# Side-chain swaps in a minibinder against an actinomycete phosphopantetheine-binding protein

The binder covers a mostly helical surface where exposed leucine, valine, isoleucine and alanine side chains lie among many acidic ones. This surface belongs to the target, a phosphopantetheine-binding protein from Actinomycetes, possibly a single domain of it.

Target sequence: MSVDVFAFLVDALKSMNYDTSSVTRETALGANGLELESLAVAEVSIQVEDAYGVRFDEDEAERLAMMTVGDLADEITARMGQK

The starting design is a helical minibinder of 94 residues: PSRLRAEAERAERLLNTLAGKPEPRKGEVFFVAFATLNLYRKILASDDPDAEELARIAAEAYDGLIRVLRERFGATPEEVARTFAEFARKFHRN

The predicted pose of the binder on its target:
Amino acid sequence: MSVDVFAFLVDALKSMNYDTSSVTRETALGANGLELESLAVAEVSIQVEDAYGVRFDEDEAERLAMMTVGDLADEITARMGQK
Amino acid sequence: PSRLRAEAERAERLLNTLAGKPEPRKGEVFFVAFATLNLYRKILASDDPDAEELARIAAEAYDGLIRVLRERFGATPEEVARTFAEFARKFHRN
């Protein structure tokens, strides 16, 4: 169920000039992974809201940065299912 | 060096994105403004040979974001300060 969301996240990261050639579901967004800074987390959050209507509060940025790409994809999918 | 430039350019891109949206969320604009201010401070504390140029880019992005907050949301300087203080506390944990 999160496969399309995962591909979307990879494309978004690529569009933000991150190297996505080795990205998997286990790749961390922050430390020990892609090392997204706060502005990059904000940019991903905006793209996700625009594409899926899933809103992340601004105070969730630190939590998002601690996720893997797969974790984020799963959370987006879960929030889409709670309509 | 190239990371700070990428961050400054991202702040500029986010300003353009948020200023161009018909209905940006107030909290989004606040958070991006807060992150841009922190970026400005990080650039000033760095030894990057381009620090002056990058700081100018970040400051201009910050000013634009504050303008969005003031003009589209009626944010006062007091509200900005309060909101930024809340963000700082939220991200200082242990």
């Amino acid at each position: 169920m999160s496969v399309d969301v995962f591909a979307f996240l990879v494309d978004a990261l690529k569009s933000m000039n991150y190297d996505t050639s080795s990205v998997t579901r286990e790749t961390a967004l922050g430390a020990n992974g892609l090392e997204l800074e706060s502005l990059a987390v904000a940019e991903v959050s905006i793209q996700v809201e625009d594409a899926y209507g899933v809103r992340f509060d601004e105070d969730e940025a630190e939590r998002l940065a601690m996720m893997t790409v797969g974790d984020l994809a799963d959370e987006i999918t879960a929030r889409m299912g709670q309509k | 060096p190239s990371r700070l430039r990428a961050e400054a350019e991202r702040a500029e891109r986010l300003l353009n994105t948020l200023a161009g949206k018909p209905e940006p969320r107030k909290g989004e604009v606040f958070f991006v403004a807060f992150a841009t201010l922190n970026l400005y401070r990080k650039i000033l504390a760095s030894d990057d040979p381009d620090a002056e140029e990058l700081a100018r880019i970040a400051a201009e992005a910050y000013d634009g974001l504050i303008r969005v907050l003031r003009e589209r949301f009626g944010a006062t300087p007091e509200e900005v300060a309060r909101t930024f203080a809340e963000f700082a506390r939220k991200f200082h944990r242990n």

All structures and binding outcomes here come from computation, and none has been measured. Each variant is made from, and compared with, the best design so far, called the incumbent.

## R13N

Binder Arg13, in helix 1, forms a salt bridge with target Glu43. The swap to asparagine is predicted to be neutral. Asn13 has no steady partner, which suggests the bridge is dispensable. A tie leaves the incumbent in place.

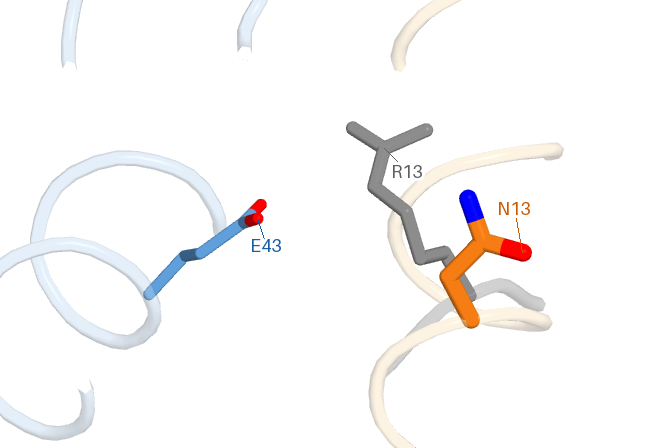
R13N beside target Glu43, with the old side chain gray, the new one orange and target residues blue. In every panel, a dashed line is a polar contact in that particular model; the text counts only contacts that most of the models share.

## R3Y and E7S

In binder helix 1, Arg3 pairs with target Glu35, while Glu7 rests against the like-charged target Glu37. Carrying both swaps, the binder matches the incumbent in modelled strength. Tyr3 makes no lasting contact, and Ser7 hydrogen-bonds to Glu37. A loss and a gain may cancel, or both may be minor.

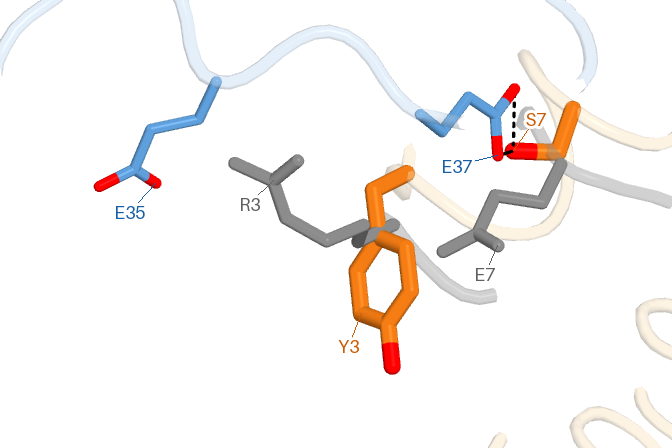
R3Y and E7S with target Glu35 and Glu37.

## E7D and L14H

Binder Glu7 meets target Glu37, and Leu14, further along helix 1, lies against target Leu39 and Glu43. Together, these swaps lower predicted affinity.

Asp7 reaches Leu39 but stays near Glu37's charge. His14 trades Leu39 for target Ala42 and Ile46 and hydrogen-bonds to Glu43, while binder Arg10 loses target Met16 and Ala40. A polar ring may suit this greasy patch poorly, though neither swap is isolated.

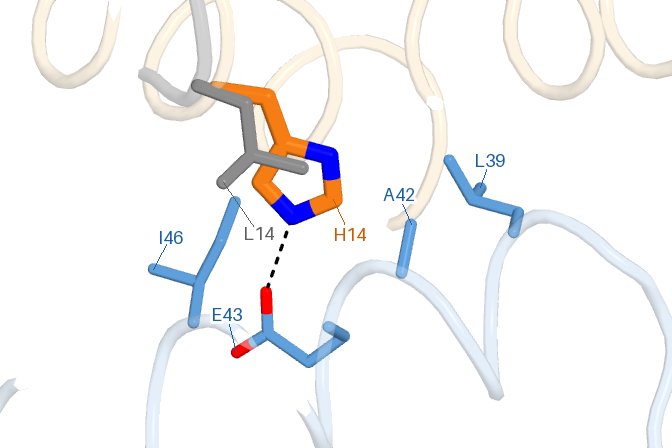
L14H with target Leu39, Ala42, Glu43 and Ile46, the old binder overlaid on the new pose.

## F91Y

Phe91, in the binder's terminal loop, touches target Glu62. The prediction for tyrosine is probably a neutral change. Tyr91 adds contact with target Ala61 and a hydrogen bond to the backbone of target Glu58, perhaps only repaying the cost of taking its hydroxyl out of water.

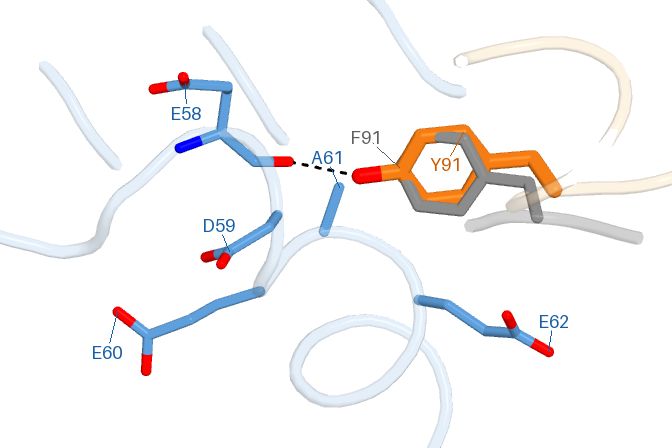
F91Y with target Glu58 through Glu62.

## A35N

Binder Ala35, in helix 2, sits against target Leu39. With asparagine there, the computed interaction is stronger than the incumbent's. Asn35 keeps Leu39 and also reaches target Ser38, plausibly because a somewhat longer, polar side chain suits that serine. A35N is carried forward.

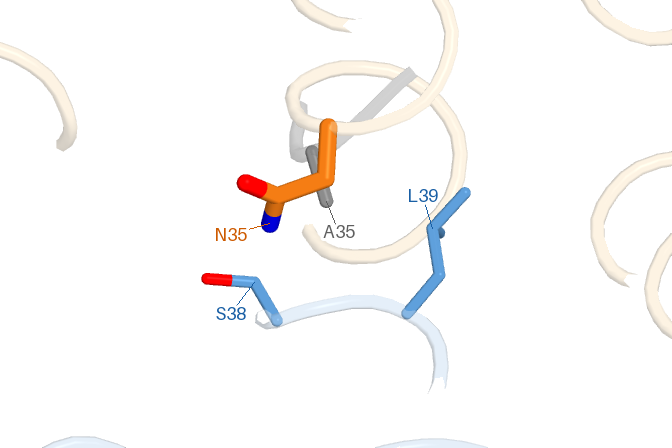
A35N with target Ser38 and Leu39.

## L14V

Binder Leu14 spans target Leu39 and Glu43. Against the new incumbent, valine lowers expected affinity. Val14 keeps only Glu43, and although binder Leu18 gains target Ile46, the shorter side chain probably leaves Leu39 less well covered. Valine is also less comfortable in helices.

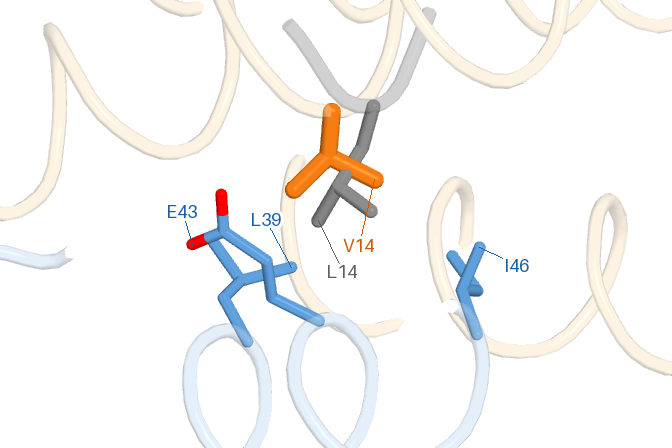
L14V with target Leu39, Glu43 and Ile46.

## A11M

Binder Ala11, in helix 1, only grazes target Leu39. Methionine makes a far worse binder by prediction. The variant cannot be placed reliably on the target, so its contacts are unknown. One inference is that this position has little room for more than a methyl group.

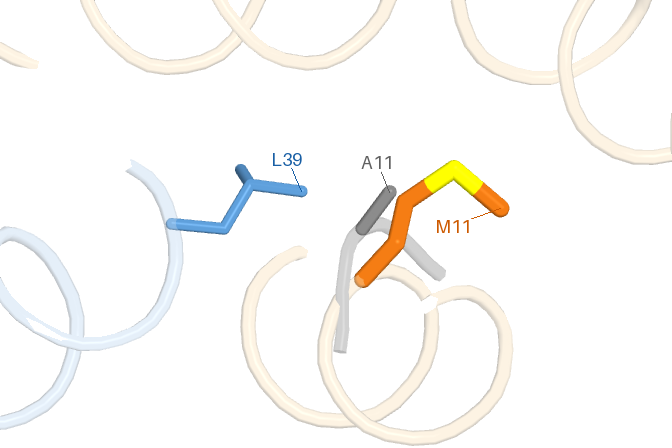
A11M with target Leu39.

## G27R

Binder Gly27, in helix 2, lies just within reach of target Glu58. Carrying arginine, the binder is expected to hold about as well as the incumbent. Arg27 also merely brushes Glu58, and binder Arg25 loses a salt bridge to target Asp57. Nearby opposite charges do not necessarily pair.

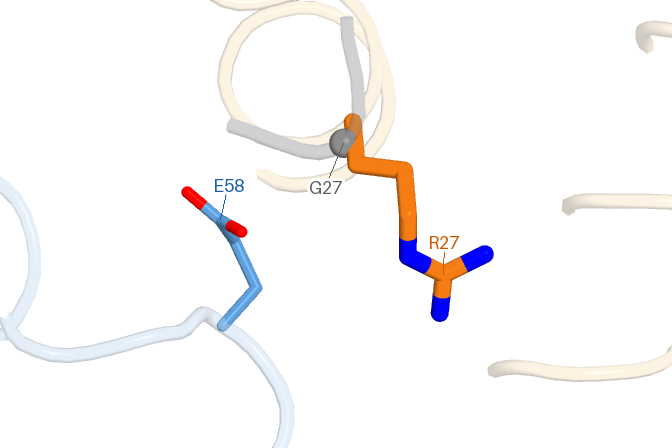
G27R with target Glu58.

## L14F

This swap puts an aromatic ring where binder Leu14 meets target Leu39 and Glu43. Predicted affinity falls far below baseline, and no dependable bound arrangement emerges. With valine also unfavorable, the site seems to need leucine's size and shape as well as its hydrophobicity.

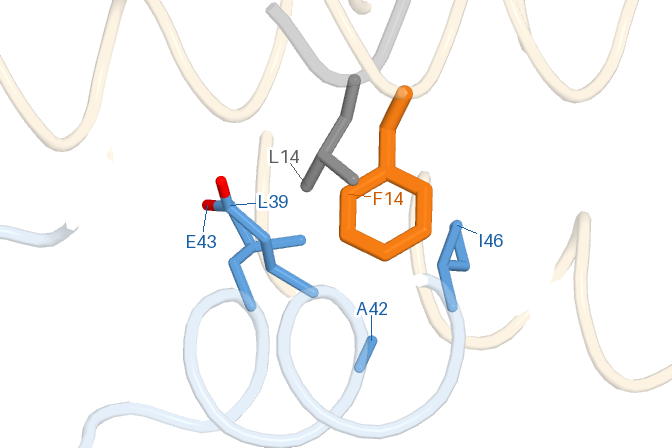
L14F with target Leu39, Ala42, Glu43 and Ile46.

## A11R and E28D

Binder Ala11 skims target Leu39, while Glu28, in binder helix 2, leans on target Ile46 near the like-charged Glu49. The pair is computed to bind far worse, with no trustworthy model of the complex. Crowding at position 11 would agree with A11M, but the shorter Asp28 may contribute.

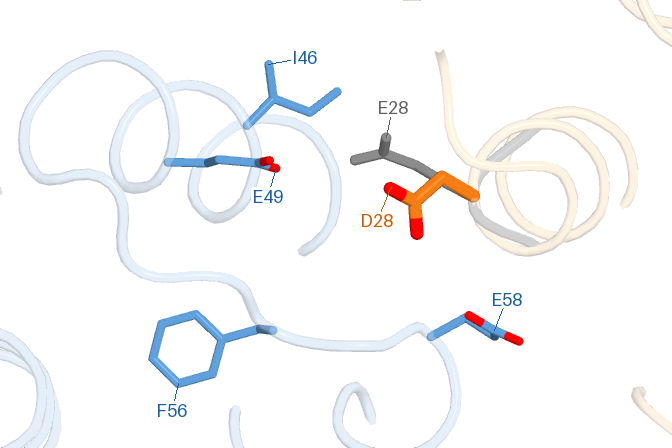
E28D with target Ile46, Glu49, Phe56 and Glu58, the variant overlaid on the earlier pose.

## E7Y and R25D

Binder Glu7 adjoins target Glu37. Arg25, in a binder loop, bridges to target Glu49 and Asp57, lies along Arg55 and hydrogen-bonds to the Phe56 backbone. With both swaps, the modelled interaction is far weaker than the incumbent's.

Tyr7 still touches Glu37. Asp25 pairs with Arg55 but gives up the other links and sits near target Glu58. Placing an acid among acids is the likely cost, although the swaps cannot be separated.

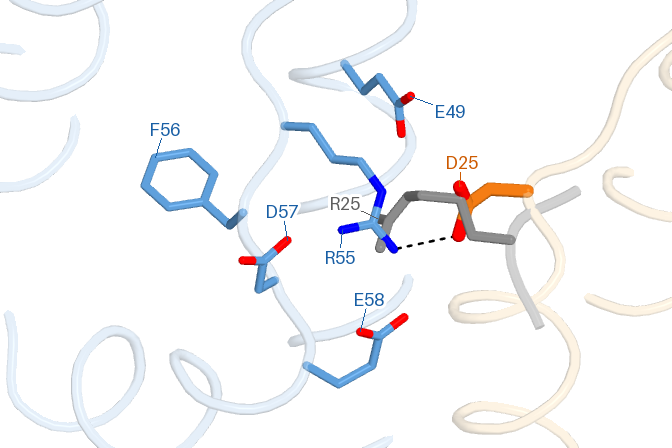
R25D with target Glu49 and Arg55 through Glu58.

## N16D

Binder Asn16, in helix 1, has no persistent contact with the target. Aspartate keeps predicted affinity at baseline. Asp16 has no partner either, and although some salt bridges shift elsewhere, the position appears to lie outside the interface.

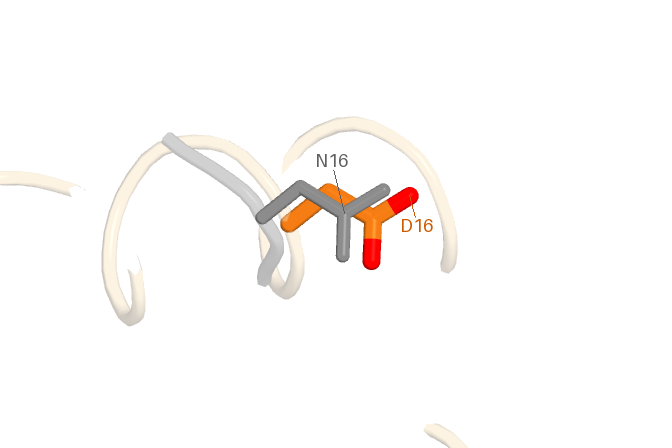
N16D, with no target residue near enough to draw.

## E7R and R93F

Binder Glu7 faces the negative charge of target Glu37, and Arg93, in the terminal loop, has no steady partner in the incumbent. The double swap gives a better predicted binder.

Arg7 rests on Glu37 without the repulsion. Phe93 settles across target Glu37, Ser38, Val41, Ala61, Glu62 and Ala65, while binder Leu18 and Phe91 also gain contacts. Charge relief and burial of the ring are both plausible causes, and neither is tested alone. Both swaps are carried forward.

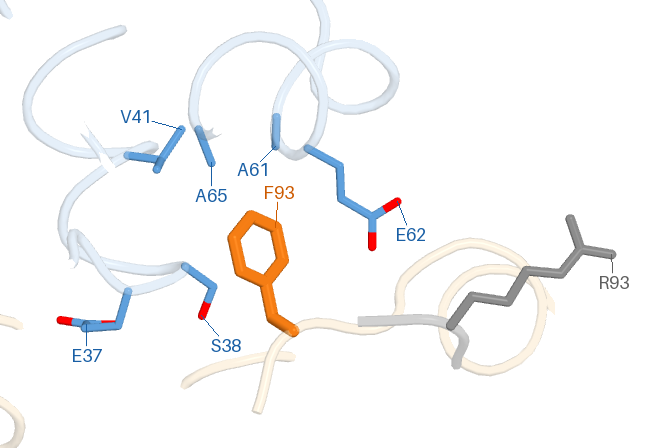
R93F with target Glu37, Ser38, Val41, Ala61, Glu62 and Ala65, the old binder overlaid on the new pose.

## H92K

His92, in the binder's terminal loop, hydrogen-bonds through its backbone to target Glu62. Carrying lysine, the binder equals the incumbent in computed strength. Lys92 keeps that bond, which presumably depends little on the side chain.

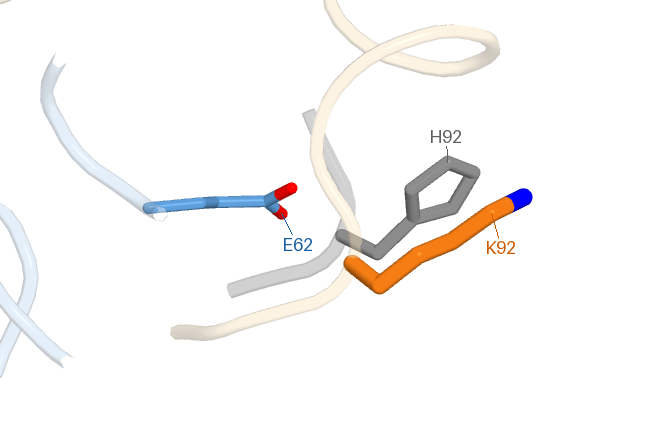
H92K with target Glu62.

## T17L and N35I

Thr17, in binder helix 1, scarcely reaches target Ile46. Binder Asn35 touches target Ser38 and Leu39 and, in this incumbent, hydrogen-bonds to the serine. The swaps sharply lower predicted affinity.

Leu17 only brushes target Glu43. Ile35 keeps both neighbors without the hydrogen bond, and binder Glu28, Phe31 and Phe93 lose some packing. The missing amide may matter, but Leu17 could share the blame.

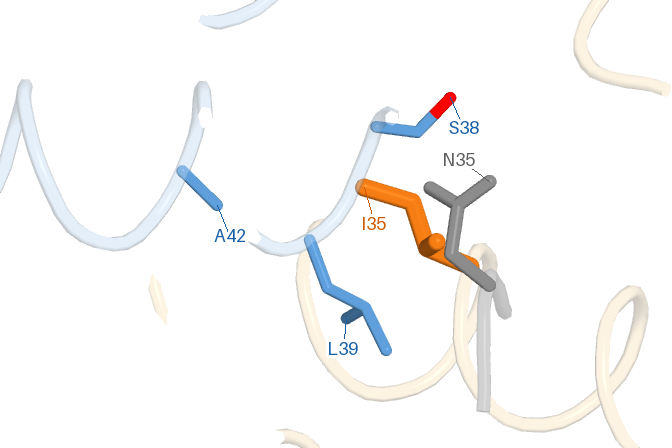
N35I with target Ser38, Leu39 and Ala42.

## A11M with Arg7 and Phe93 present

Binder Ala11 still makes only glancing contact with target Leu39. In this background, methionine is predicted to bind far worse. Met11 does lie against Leu39, but binder Arg10 loses its contacts with target Leu39 and Ala40 and its salt bridge to Glu43. The larger residue apparently displaces a useful neighbor.

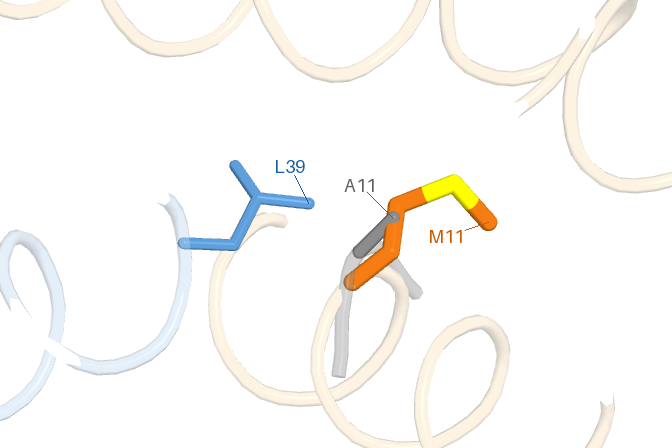
A11M beside target Leu39.

## R25W

Binder Arg25 engages target Glu49, Arg55, Phe56 and Asp57. With tryptophan, the modelled interaction is about as strong as the incumbent's. Trp25 retains only the packing against Arg55. A ring beside that cation, free of charge repulsion, may offset the lost polar bonds.

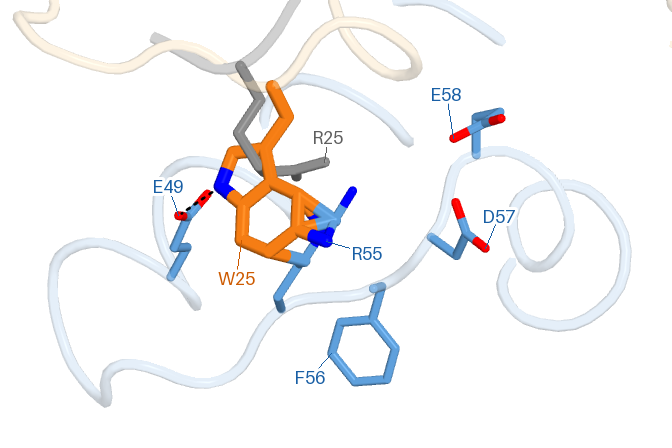
R25W with target Glu49 and Arg55 through Glu58.

## E28M

Binder Glu28 contacts target Ile46 while holding its charge near target Glu49. Relative to the incumbent, methionine raises predicted affinity. Met28 covers target Ala42 as well as Ile46, and binder Arg7 gains a salt bridge to target Glu37. A flexible nonpolar chain probably fits this patch while removing repulsion. E28M is carried forward.

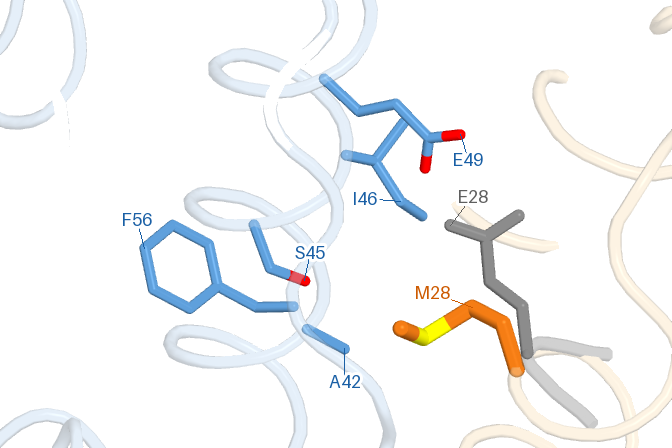
E28M with target Ala42, Ser45, Ile46, Glu49 and Phe56.

## K21R and N35T

Lys21, in a binder loop, pairs with target Asp50, and binder Asn35 hydrogen-bonds to target Ser38 beside Leu39. The prediction is probably a worse binder.

Arg21 preserves the salt bridge. Thr35 keeps the packing but lacks the hydrogen bond, and binder Leu18 and Met28 come away from target Ile46. As with isoleucine, a side chain branched close to the backbone may fit poorly at position 35, though both were tried alongside another swap.

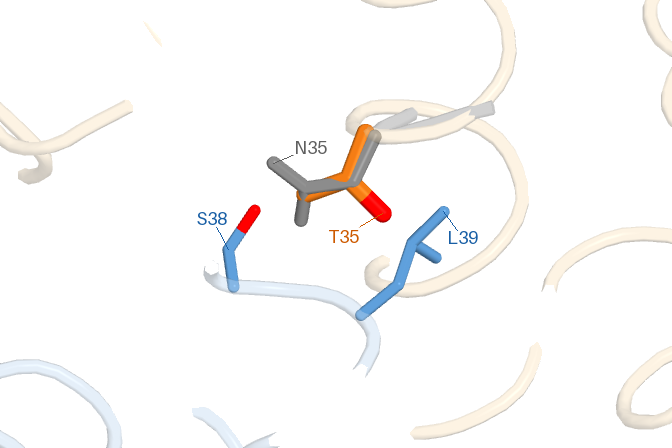
N35T with target Ser38 and Leu39.

## The resulting design

The best design overall carries E7R, E28M, A35N and R93F, and is predicted to bind far better than the start, with a confidently modelled interface.

Final sequence: PSRLRARAERAERLLNTLAGKPEPRKGMVFFVAFNTLNLYRKILASDDPDAEELARIAAEAYDGLIRVLRERFGATPEEVARTFAEFARKFHFN

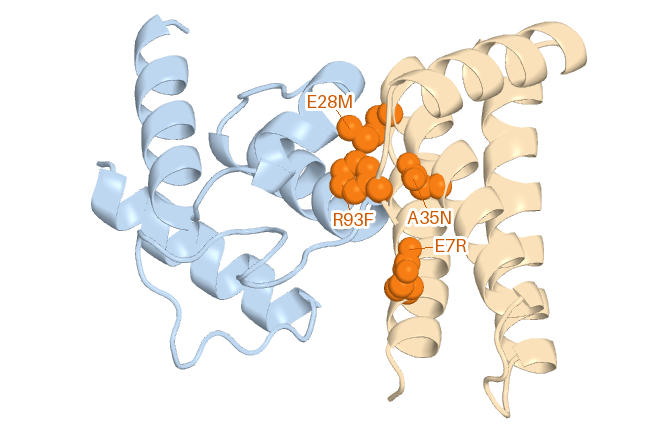
The final complex, with the target pale blue, the binder pale orange and side chains that differ from the start as orange spheres.

## What this target wants from a binder

The predictions favor closely fitted nonpolar side chains over target Leu39, Ala42 and Ile46, supplied by binder Leu14, Leu18, Met28, Phe31 and Val32. Beside them, they favor a small residue at binder position 11 and asparagine at 35, facing target Ser38. In the best design, binder Phe87, Phe91 and Phe93 extend the cover toward target Glu58, Glu62 and Val41, although the benefit of Phe93 is seen only together with Arg7.

Around this core, the favored design meets acids with bases: binder Arg7 and Arg10 at target Glu37, Arg10 at Glu43, Lys21 at Asp50 and Lys90 at Asp59. Some salt bridges appear optional, since binder position 13 tolerates asparagine and 25 tolerates tryptophan.

The predictions argue against bulk at binder position 11 and against a shorter or aromatic residue at 14. They also disfavor acids near target Glu49, at binder position 28 and probably 25, and, on the less certain evidence of paired swaps, isoleucine or threonine at 35.